The target is a bacterial DUF4168 domain-containing protein. Its site is a helical surface where hydrophobic side chains lie among polar and charged ones, including several lysines.

Target sequence: MKKLITLCLFALTLLLSSQNMTAQNTLEINAEANSKTKALRKTVKFEETKMDAVYKAYQSYGIAYKKIRSDLEGNADRLKKIDTFLDSQLGEILTEEQYIIYLKYFRDK

The binder is a 63-residue minibinder with two helices joined by a loop.

Starting sequence: ETRAEILRRIRRELVRLRRQIDRIFARMRENDGGDGDDEDDRELDELFDRYYRALREYRRAAA

Backbone model:
């Protein structure tokens, strides 16, 4: 009885610790995605109905960026592909005029 | 094959790849904080490569 309860408590503690680290990564990714979405909307003035789609695009970018952020120079090709995928997503969400503004102010060249 | 047929074929491939990439991201989100296992990471990288190449091919055919 005591050994089983102790083992269950230890397993539960391990599980909670793992979820806490994962939750912190999620918070960082989501906060950055929210910040970029708000900045894009302020500049490009896309419709509120597109907020969720833009947020999800930046969230996906954050997930992929996190995996290479410790060595961006060594992952330059991967970064280019991640940037290209984000641009493609935003190009489908935004109007042509809004996308041109996005490229000018957020992608610069 | 005509230019229009080539562009439609590549566009269909881009749509298919986008759906596959989106499913991986959705799975990563459901795993508490967007962390994927090694197989998801490898598959995502491969799909990014295929998507990037397909997009370049589309641009060349459209030029």
């Amino acid at each position: 009885m005591k050994k089983l309860i102790t083992l269950c408590l230890f397993a539960l503690t391990l599980l909670l610790s793992s979820q806490n680290m994962t939750a912190q990564n999620t918070l960082e990714i989501n906060a950055e995605a929210n910040s970029k979405t708000k900045a894009l909307r302020k500049t490009v003035k896309f419709e509120e109905t597109k907020m969720d789609a833009v947020y999800k695009a930046y969230q996906s970018y954050g997930i992929a960026y996190k995996k290479i952020r410790s060595d961006l120079e060594g992952n330059a090709d991967r970064l280019k592909k991640i940037d290209t995928f984000l641009d493609s997503q935003l190009g489908e969400i935004l109007t042509e005029e809004q996308y041109i503004i996005y490229l000018k102010y957020f992608r610069d060249k | 094959e005509t230019r229009a047929e080539i562009l439609r074929r590549i566009r269909r491939e881009l749509v298919r790849l986008r759906r596959q990439i989106d499913r991986i991201f959705a799975r990563m989100r459901e795993n508490d904080g967007g962390d994927g296992d090694d197989e998801d990471d490898r598959e995502l990288d491969e799909l990014f490569d295929r998507y990037y190449r397909a997009l370049r091919e589309y641009r060349r055919a459209a030029a």

All structures and binding effects described here are computed, not measured. Each variant is made from the best design so far and compared with it.

## Variant 1: R8A + R29E

In the binder's first helix, R29 rests against target Q59 and hydrogen-bonds to S60, while R8 has no lasting contact. What does R8A + R29E do?

Result: Predicted affinity is far lower, and the binder cannot be placed reliably. An acidic side chain may suit this patch poorly, though R8A could also contribute.

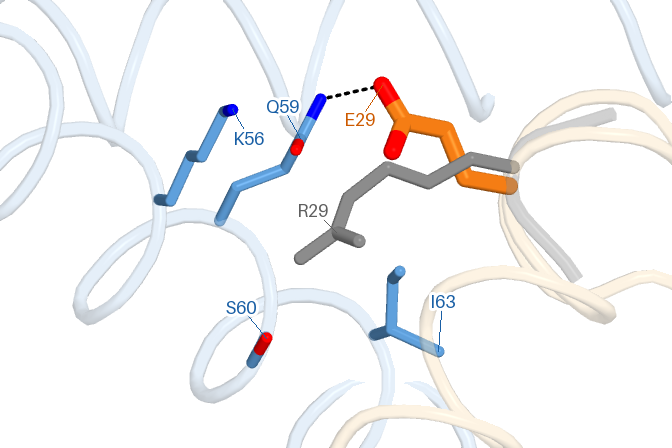
R29E near target K56, Q59, S60 and I63, with the old side chain gray, the new one orange and target residues blue. Throughout, dashed lines are the polar contacts of just the one model drawn; the discussion ignores those that don't recur across predictions.

## Variant 2: D45E

D45, in the binder's second helix, lies against target R78 and forms a salt bridge with it. Does the extra methylene of D45E matter?

Result: The variant ranks better, and D45E is carried forward. Glutamate makes the same contacts, so its longer reach may simply allow a more comfortable geometry.

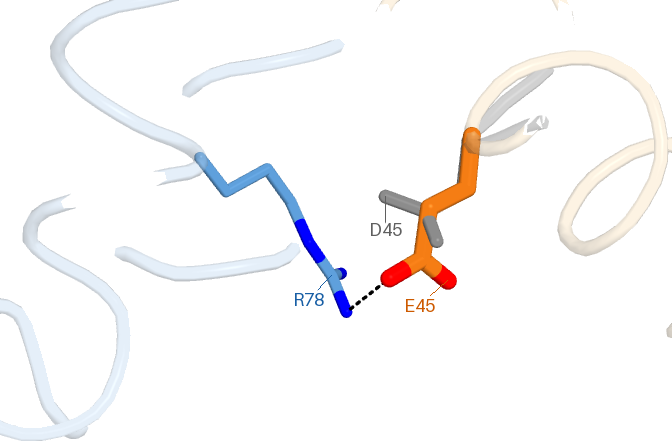
D45E beside target R78.

## Variant 3: G36D + D49Q

Binder G36, in the loop, grazes target K67, and second-helix D49 forms a salt bridge with target K81. How does G36D + D49Q fare?

Result: The predicted effect is negative. D36 finds no steady partner, while Q49 still touches K81 and hydrogen-bonds to it. Giving up the charge pair is a plausible cost, although the loop replacement may share the blame.

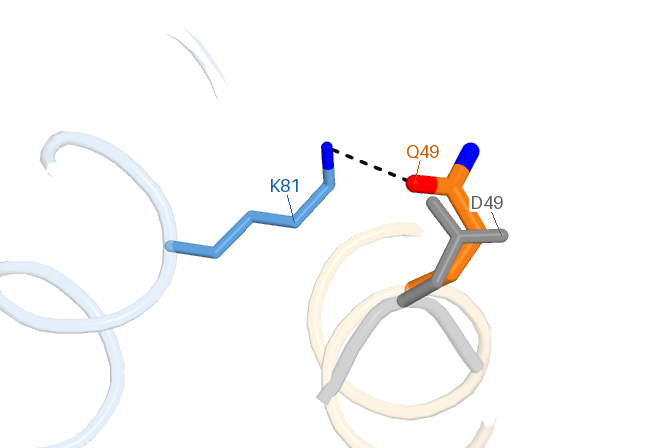
D49Q beside target K81.

## Variant 4: G36Q + L55S

Binder G36 only brushes target K67, as second-helix L55 does target T84. What comes of making both polar with G36Q + L55S?

Result: The ranking hardly moves, and neither replacement is kept. Q36 hydrogen-bonds to K67, and S55 stays marginal. Binder D41 switches its salt bridge from target K67 to R78, so the interactions may be reshuffled without a net gain.

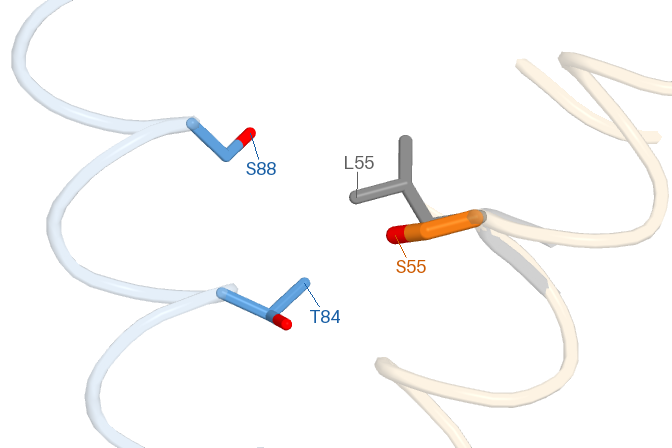
L55S near target T84 and S88.

## Variant 5: D35N + F48S

Second-helix F48 sits against target A64, I82 and F85, whereas binder loop residue D35 has no regular partner. What follows from D35N + F48S?

Result: This variant ranks far worse and yields no dependable binding arrangement. Small, polar serine probably leaves the hydrophobic patch uncovered, though its effect is not separated from that of D35N.

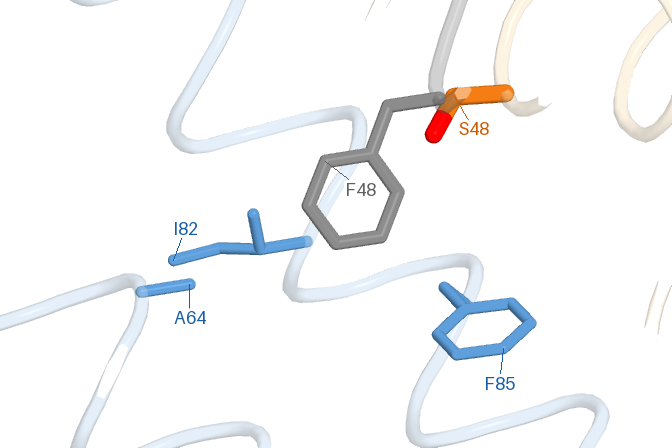
F48S with target A64, I82 and F85.

## Variant 6: R18A

First-helix R18 lies along target F85 and Q89 and forms a salt bridge with E92. What happens when R18A shortens it?

Result: Predicted affinity is lower. A18 retains only the F85 contact. Binder R11 takes over the bridge to E92 and binder D22 hydrogen-bonds to Q89, but in this design they apparently fall short of compensating.

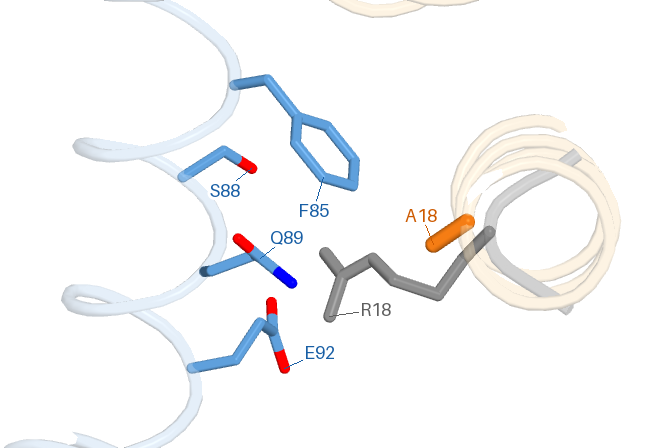
R18A near target F85, S88, Q89 and E92.

## Variant 7: D22F + Y51N

First-helix D22 skims target F85 and Q89. Second-helix Y51 contacts target F85 and S88, hydrogen-bonding to the latter. Where does D22F + Y51N land?

Result: The predicted effect is strongly negative, and no reliable complex emerges. A bulky ring at 22, a short polar side chain at 51, or both could disturb the fit around F85.

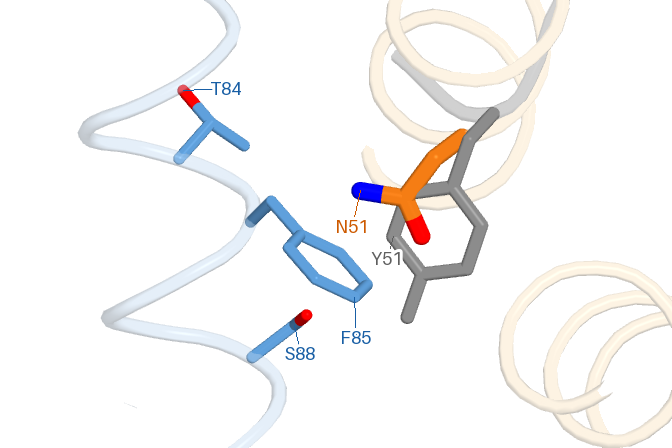
Y51N near target T84, F85 and S88.

## Variant 8: D32L + E45F

Binder loop residue D32 lightly touches target T22 and T26, and binder E45 holds the salt bridge to target R78. What if D32L + E45F makes both hydrophobic?

Result: Predicted affinity is higher, and both replacements are kept. L32 remains in light contact, while F45 spreads across target K67, I68 and R78. Covering isoleucine and the hydrocarbon stems of the basic residues may be worth more than the lost bridge.

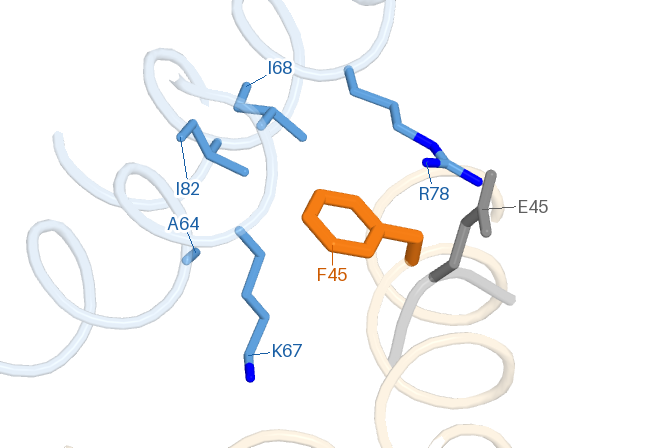
E45F among target A64, K67, I68, R78 and I82.

## Variant 9: I21F

First-helix I21 leans on target F85. Does the aromatic ring of I21F change anything?

Result: Predicted affinity is about the same, so I21 stays. F21 also meets F85. Binder F48 gains contact with target K81 as binder F25 loses target A64, shifts that may cancel.

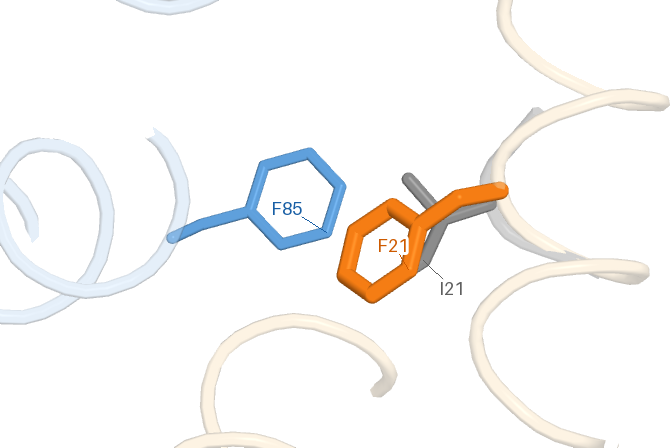
I21F beside target F85.

## Variant 10: F45L + Y52I

Binder F45 covers target K67, I68 and R78. Further along the second helix, Y52 contacts target K80, K81 and T84, with a hydrogen bond to K80. How does F45L + Y52I compare?

Result: It ranks far worse. L45 reaches only R78, and I52 loses K80. Binder F48 also parts from target A64 and I82, and binder G33 loses its backbone hydrogen bond to target T26. The smaller side chains seem unable to span the surface the rings cover.

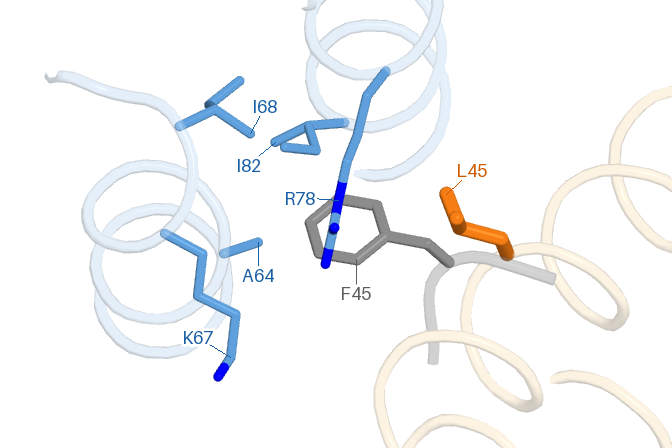
F45L among target A64, K67, I68, R78 and I82.

## Variant 11: R18K + M28Q

Binder R18 touches target F85 and Q89 and pairs with E92, while first-helix M28 rests on target I63 and K67. What is the effect of R18K + M28Q?

Result: Predicted affinity is much lower. K18 touches F85 and E92 without a salt bridge, so preserving charge does not preserve the interaction. Q28 keeps I63 but trades packing against K67 for a hydrogen bond. Either change could be costly, despite a new backbone hydrogen bond from binder L32 to target T26.

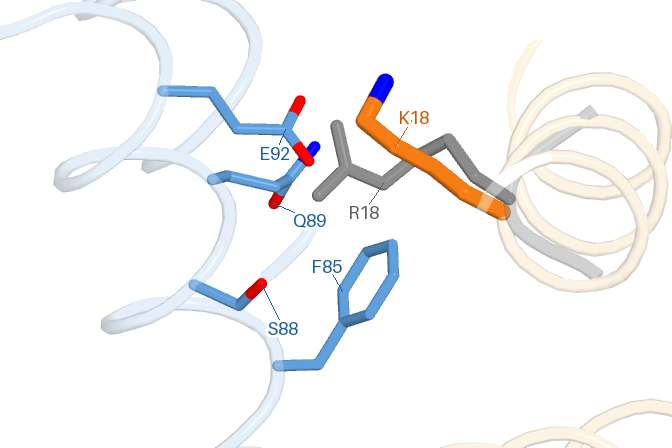
R18K near target F85, S88, Q89 and E92.

## Variant 12: F45E + D49E

Binder F45 lies across target K67, I68 and R78, and binder D49 both packs and pairs with target K81. How does this basic patch respond to F45E + D49E?

Result: The variant ranks far worse. E45 forms a salt bridge with R78 but loses K67 and I68, and E49 keeps its bridge but loses the packing against K81. This suggests that matching charges cannot replace surface coverage here.

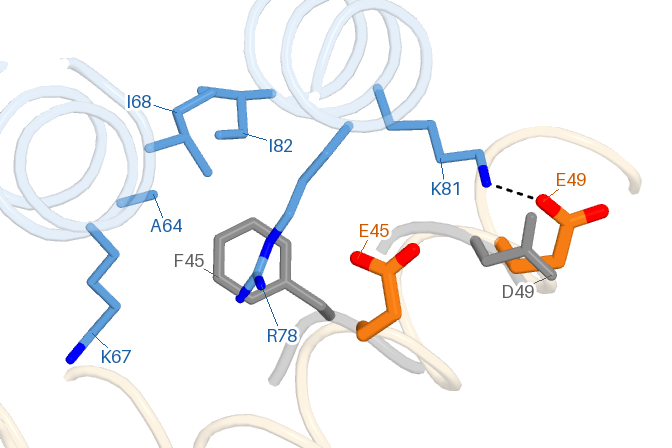
F45E + D49E with target residues including K67, I68, R78 and K81.

## Variant 13: Y51Q

Binder Y51 sits against target F85 and S88 and hydrogen-bonds to S88. What does Y51Q do alone?

Result: The predicted effect is roughly neutral, and Y51 is retained. Q51 only grazes those partners. Binder F25 shifts from target A64 to F85, and binder R18 loses target Q89. The tyrosine appears dispensable, so losing its ring is unlikely to explain variant 7 by itself.

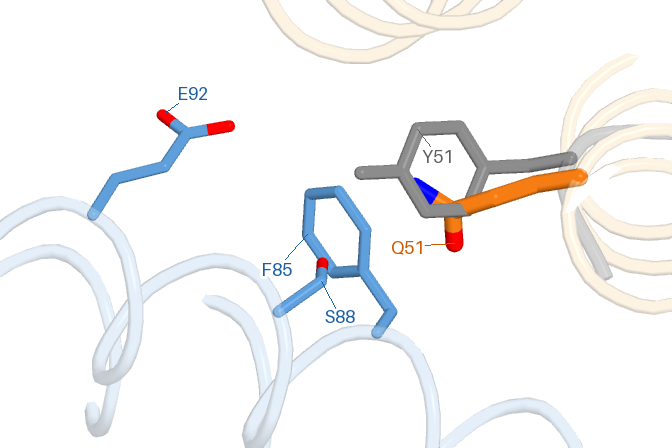
Y51Q near target F85, S88 and E92.

## Variant 14: R29A + F48L

Binder R29 contacts target Q59 and hydrogen-bonds to S60, and binder F48 meets target A64, I82 and F85. What happens when R29A + F48L shrinks both?

Result: The predicted effect is positive, and both replacements join the best design so far. A29 just brushes target Q59 and I63, L48 keeps only F85, and binder G33 loses its bond to target T26. Binder F25 gains target F85, perhaps reflecting a better fit, but the contacts do not readily explain the improvement.

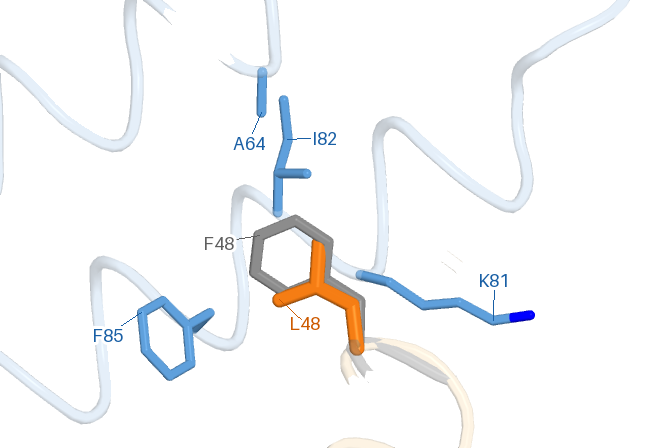
F48L among target A64, K81, I82 and F85.

## Variant 15: D22H + F25L

Binder D22 lies at the fringe of target F85 and Q89, while first-helix F25 spans target S60, I63, A64 and F85. How does D22H + F25L rank?

Result: It ranks worse. H22 contacts F85 and hydrogen-bonds to Q89, but L25 loses A64 and F85, and binder R18 loses Q89 and its bridge to target E92. These losses probably outweigh what histidine adds.

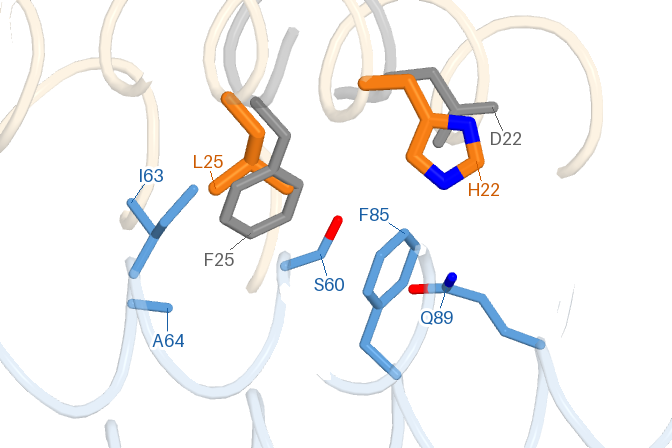
D22H + F25L with target S60, I63, A64, F85 and Q89.

## Variant 16: D22H + Y52I

Binder D22 makes glancing contact with target F85 and Q89, and binder Y52 lies on target K80, K81 and T84. What about D22H + Y52I?

Result: Predicted affinity is lower. H22 hydrogen-bonds to Q89, which binder R18 leaves. I52 misses K80, and binder F45 loses target K67 and I68. New salt bridges from binder R11 and D35 to target E92 and K66, respectively, seem not to repay the lost packing.

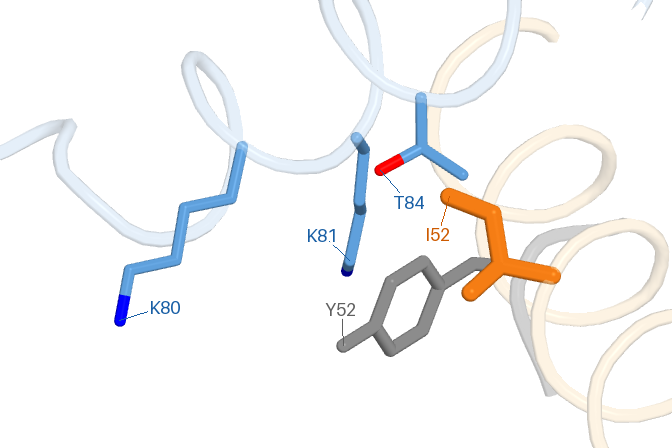
Y52I near target K80, K81 and T84.

## Variant 17: D22H + A26D

In the binder's first helix, D22 scarcely reaches target F85 and Q89, and A26 has no persistent contact. Does D22H + A26D shift the ranking?

Result: It is essentially unchanged, and neither replacement is adopted. H22 stays peripheral, D26 finds no partner, and binder R18 loses Q89. This points to F25L and Y52I as the likelier causes of the preceding two declines.

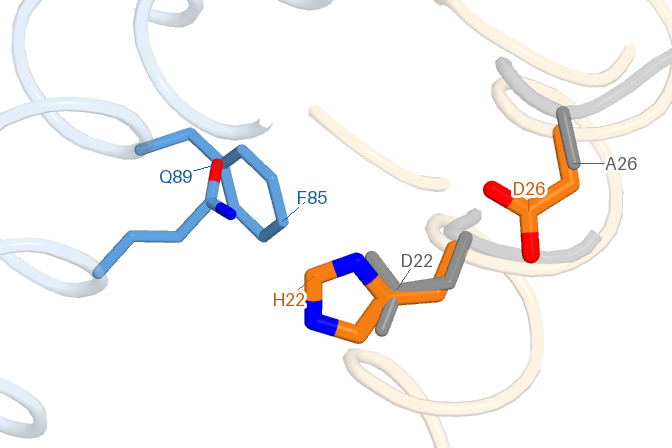
D22H + A26D with target F85 and Q89.

## Variant 18: R18A + R27M

Binder R18 now contacts target F85 and Q89, hydrogen-bonds to S88 and pairs with E92. R27, on the same binder helix, has no steady contact. What does R18A + R27M bring?

Result: Predicted affinity stays about level, and both arginines are retained. A18 grazes F85, M27 gains no partner, and binder D22 hydrogen-bonds to Q89. The contacts do not explain the contrast with variant 6; R27M or the replacements adopted since then may be responsible.

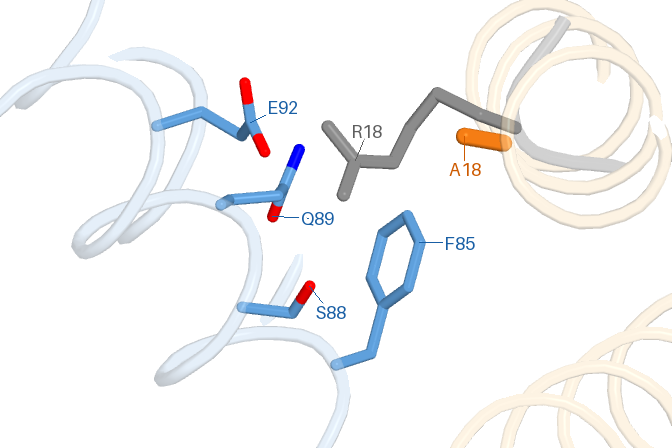
R18A with target F85, S88, Q89 and E92.

## Variant 19: Y52I

Binder Y52 stretches over target K80, K81 and T84. What does Y52I do by itself?

Result: The variant ranks worse. I52 keeps K81 and T84 but loses K80, as in both earlier pairings. Elsewhere, binder G33 regains its backbone bond to target T26, and binder R18 loses target Q89. Tyrosine's reach to K80 is its likely advantage.

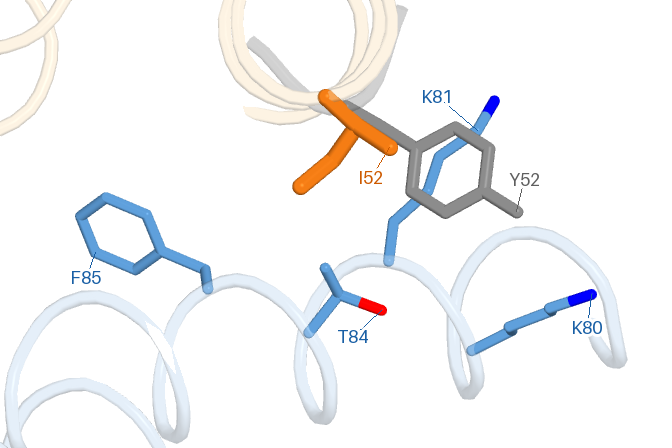
Y52I near target K80, K81, T84 and F85.

## What this target wants

The best design overall is variant 14, which carries R29A + D32L + D45F + F48L relative to the start. It ranks far better than the starting design, and its interface is predicted with confidence.

Final sequence: ETRAEILRRIRRELVRLRRQIDRIFARMAENLGGDGDDEDDRELFELLDRYYRALREYRRAAA

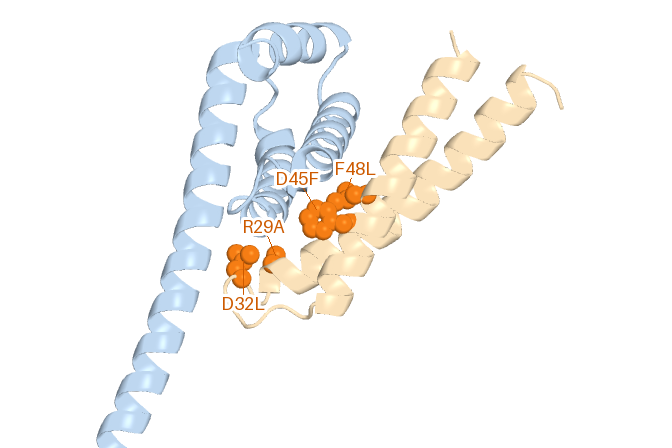
The final complex, with the target pale blue, the binder pale orange and side chains that differ from the start as orange spheres.

The predictions favor aromatic side chains laid across the target's basic patch: binder F45 over target K67, I68 and R78, and binder Y52 over target K80, K81 and T84. Only the case for Y52 is backed by an isolated replacement. Beside them, binder D41 and D49 form salt bridges with target K67 and K81.

Around target F85, the predictions favor hydrophobic binder residues: isoleucine or phenylalanine at 21, phenylalanine at 25, and leucine at 48 together with alanine at 29. Binder M28 and L32 extend the packing to target I63. Binder Y51 can give way to glutamine, while the value of R18 appears to depend on the rest of the design.

On the binder, the predictions argue against isoleucine at 52. With the caution due to paired replacements, they also disfavor leucine at 25 or 45, a return to glutamate at 45, serine at 48, glutamate at 29 and loss of the charge at 49, as well as R18K + M28Q and D22F + Y51N. In these models, a new hydrogen bond or salt bridge seldom improves a design when it comes at the cost of packing.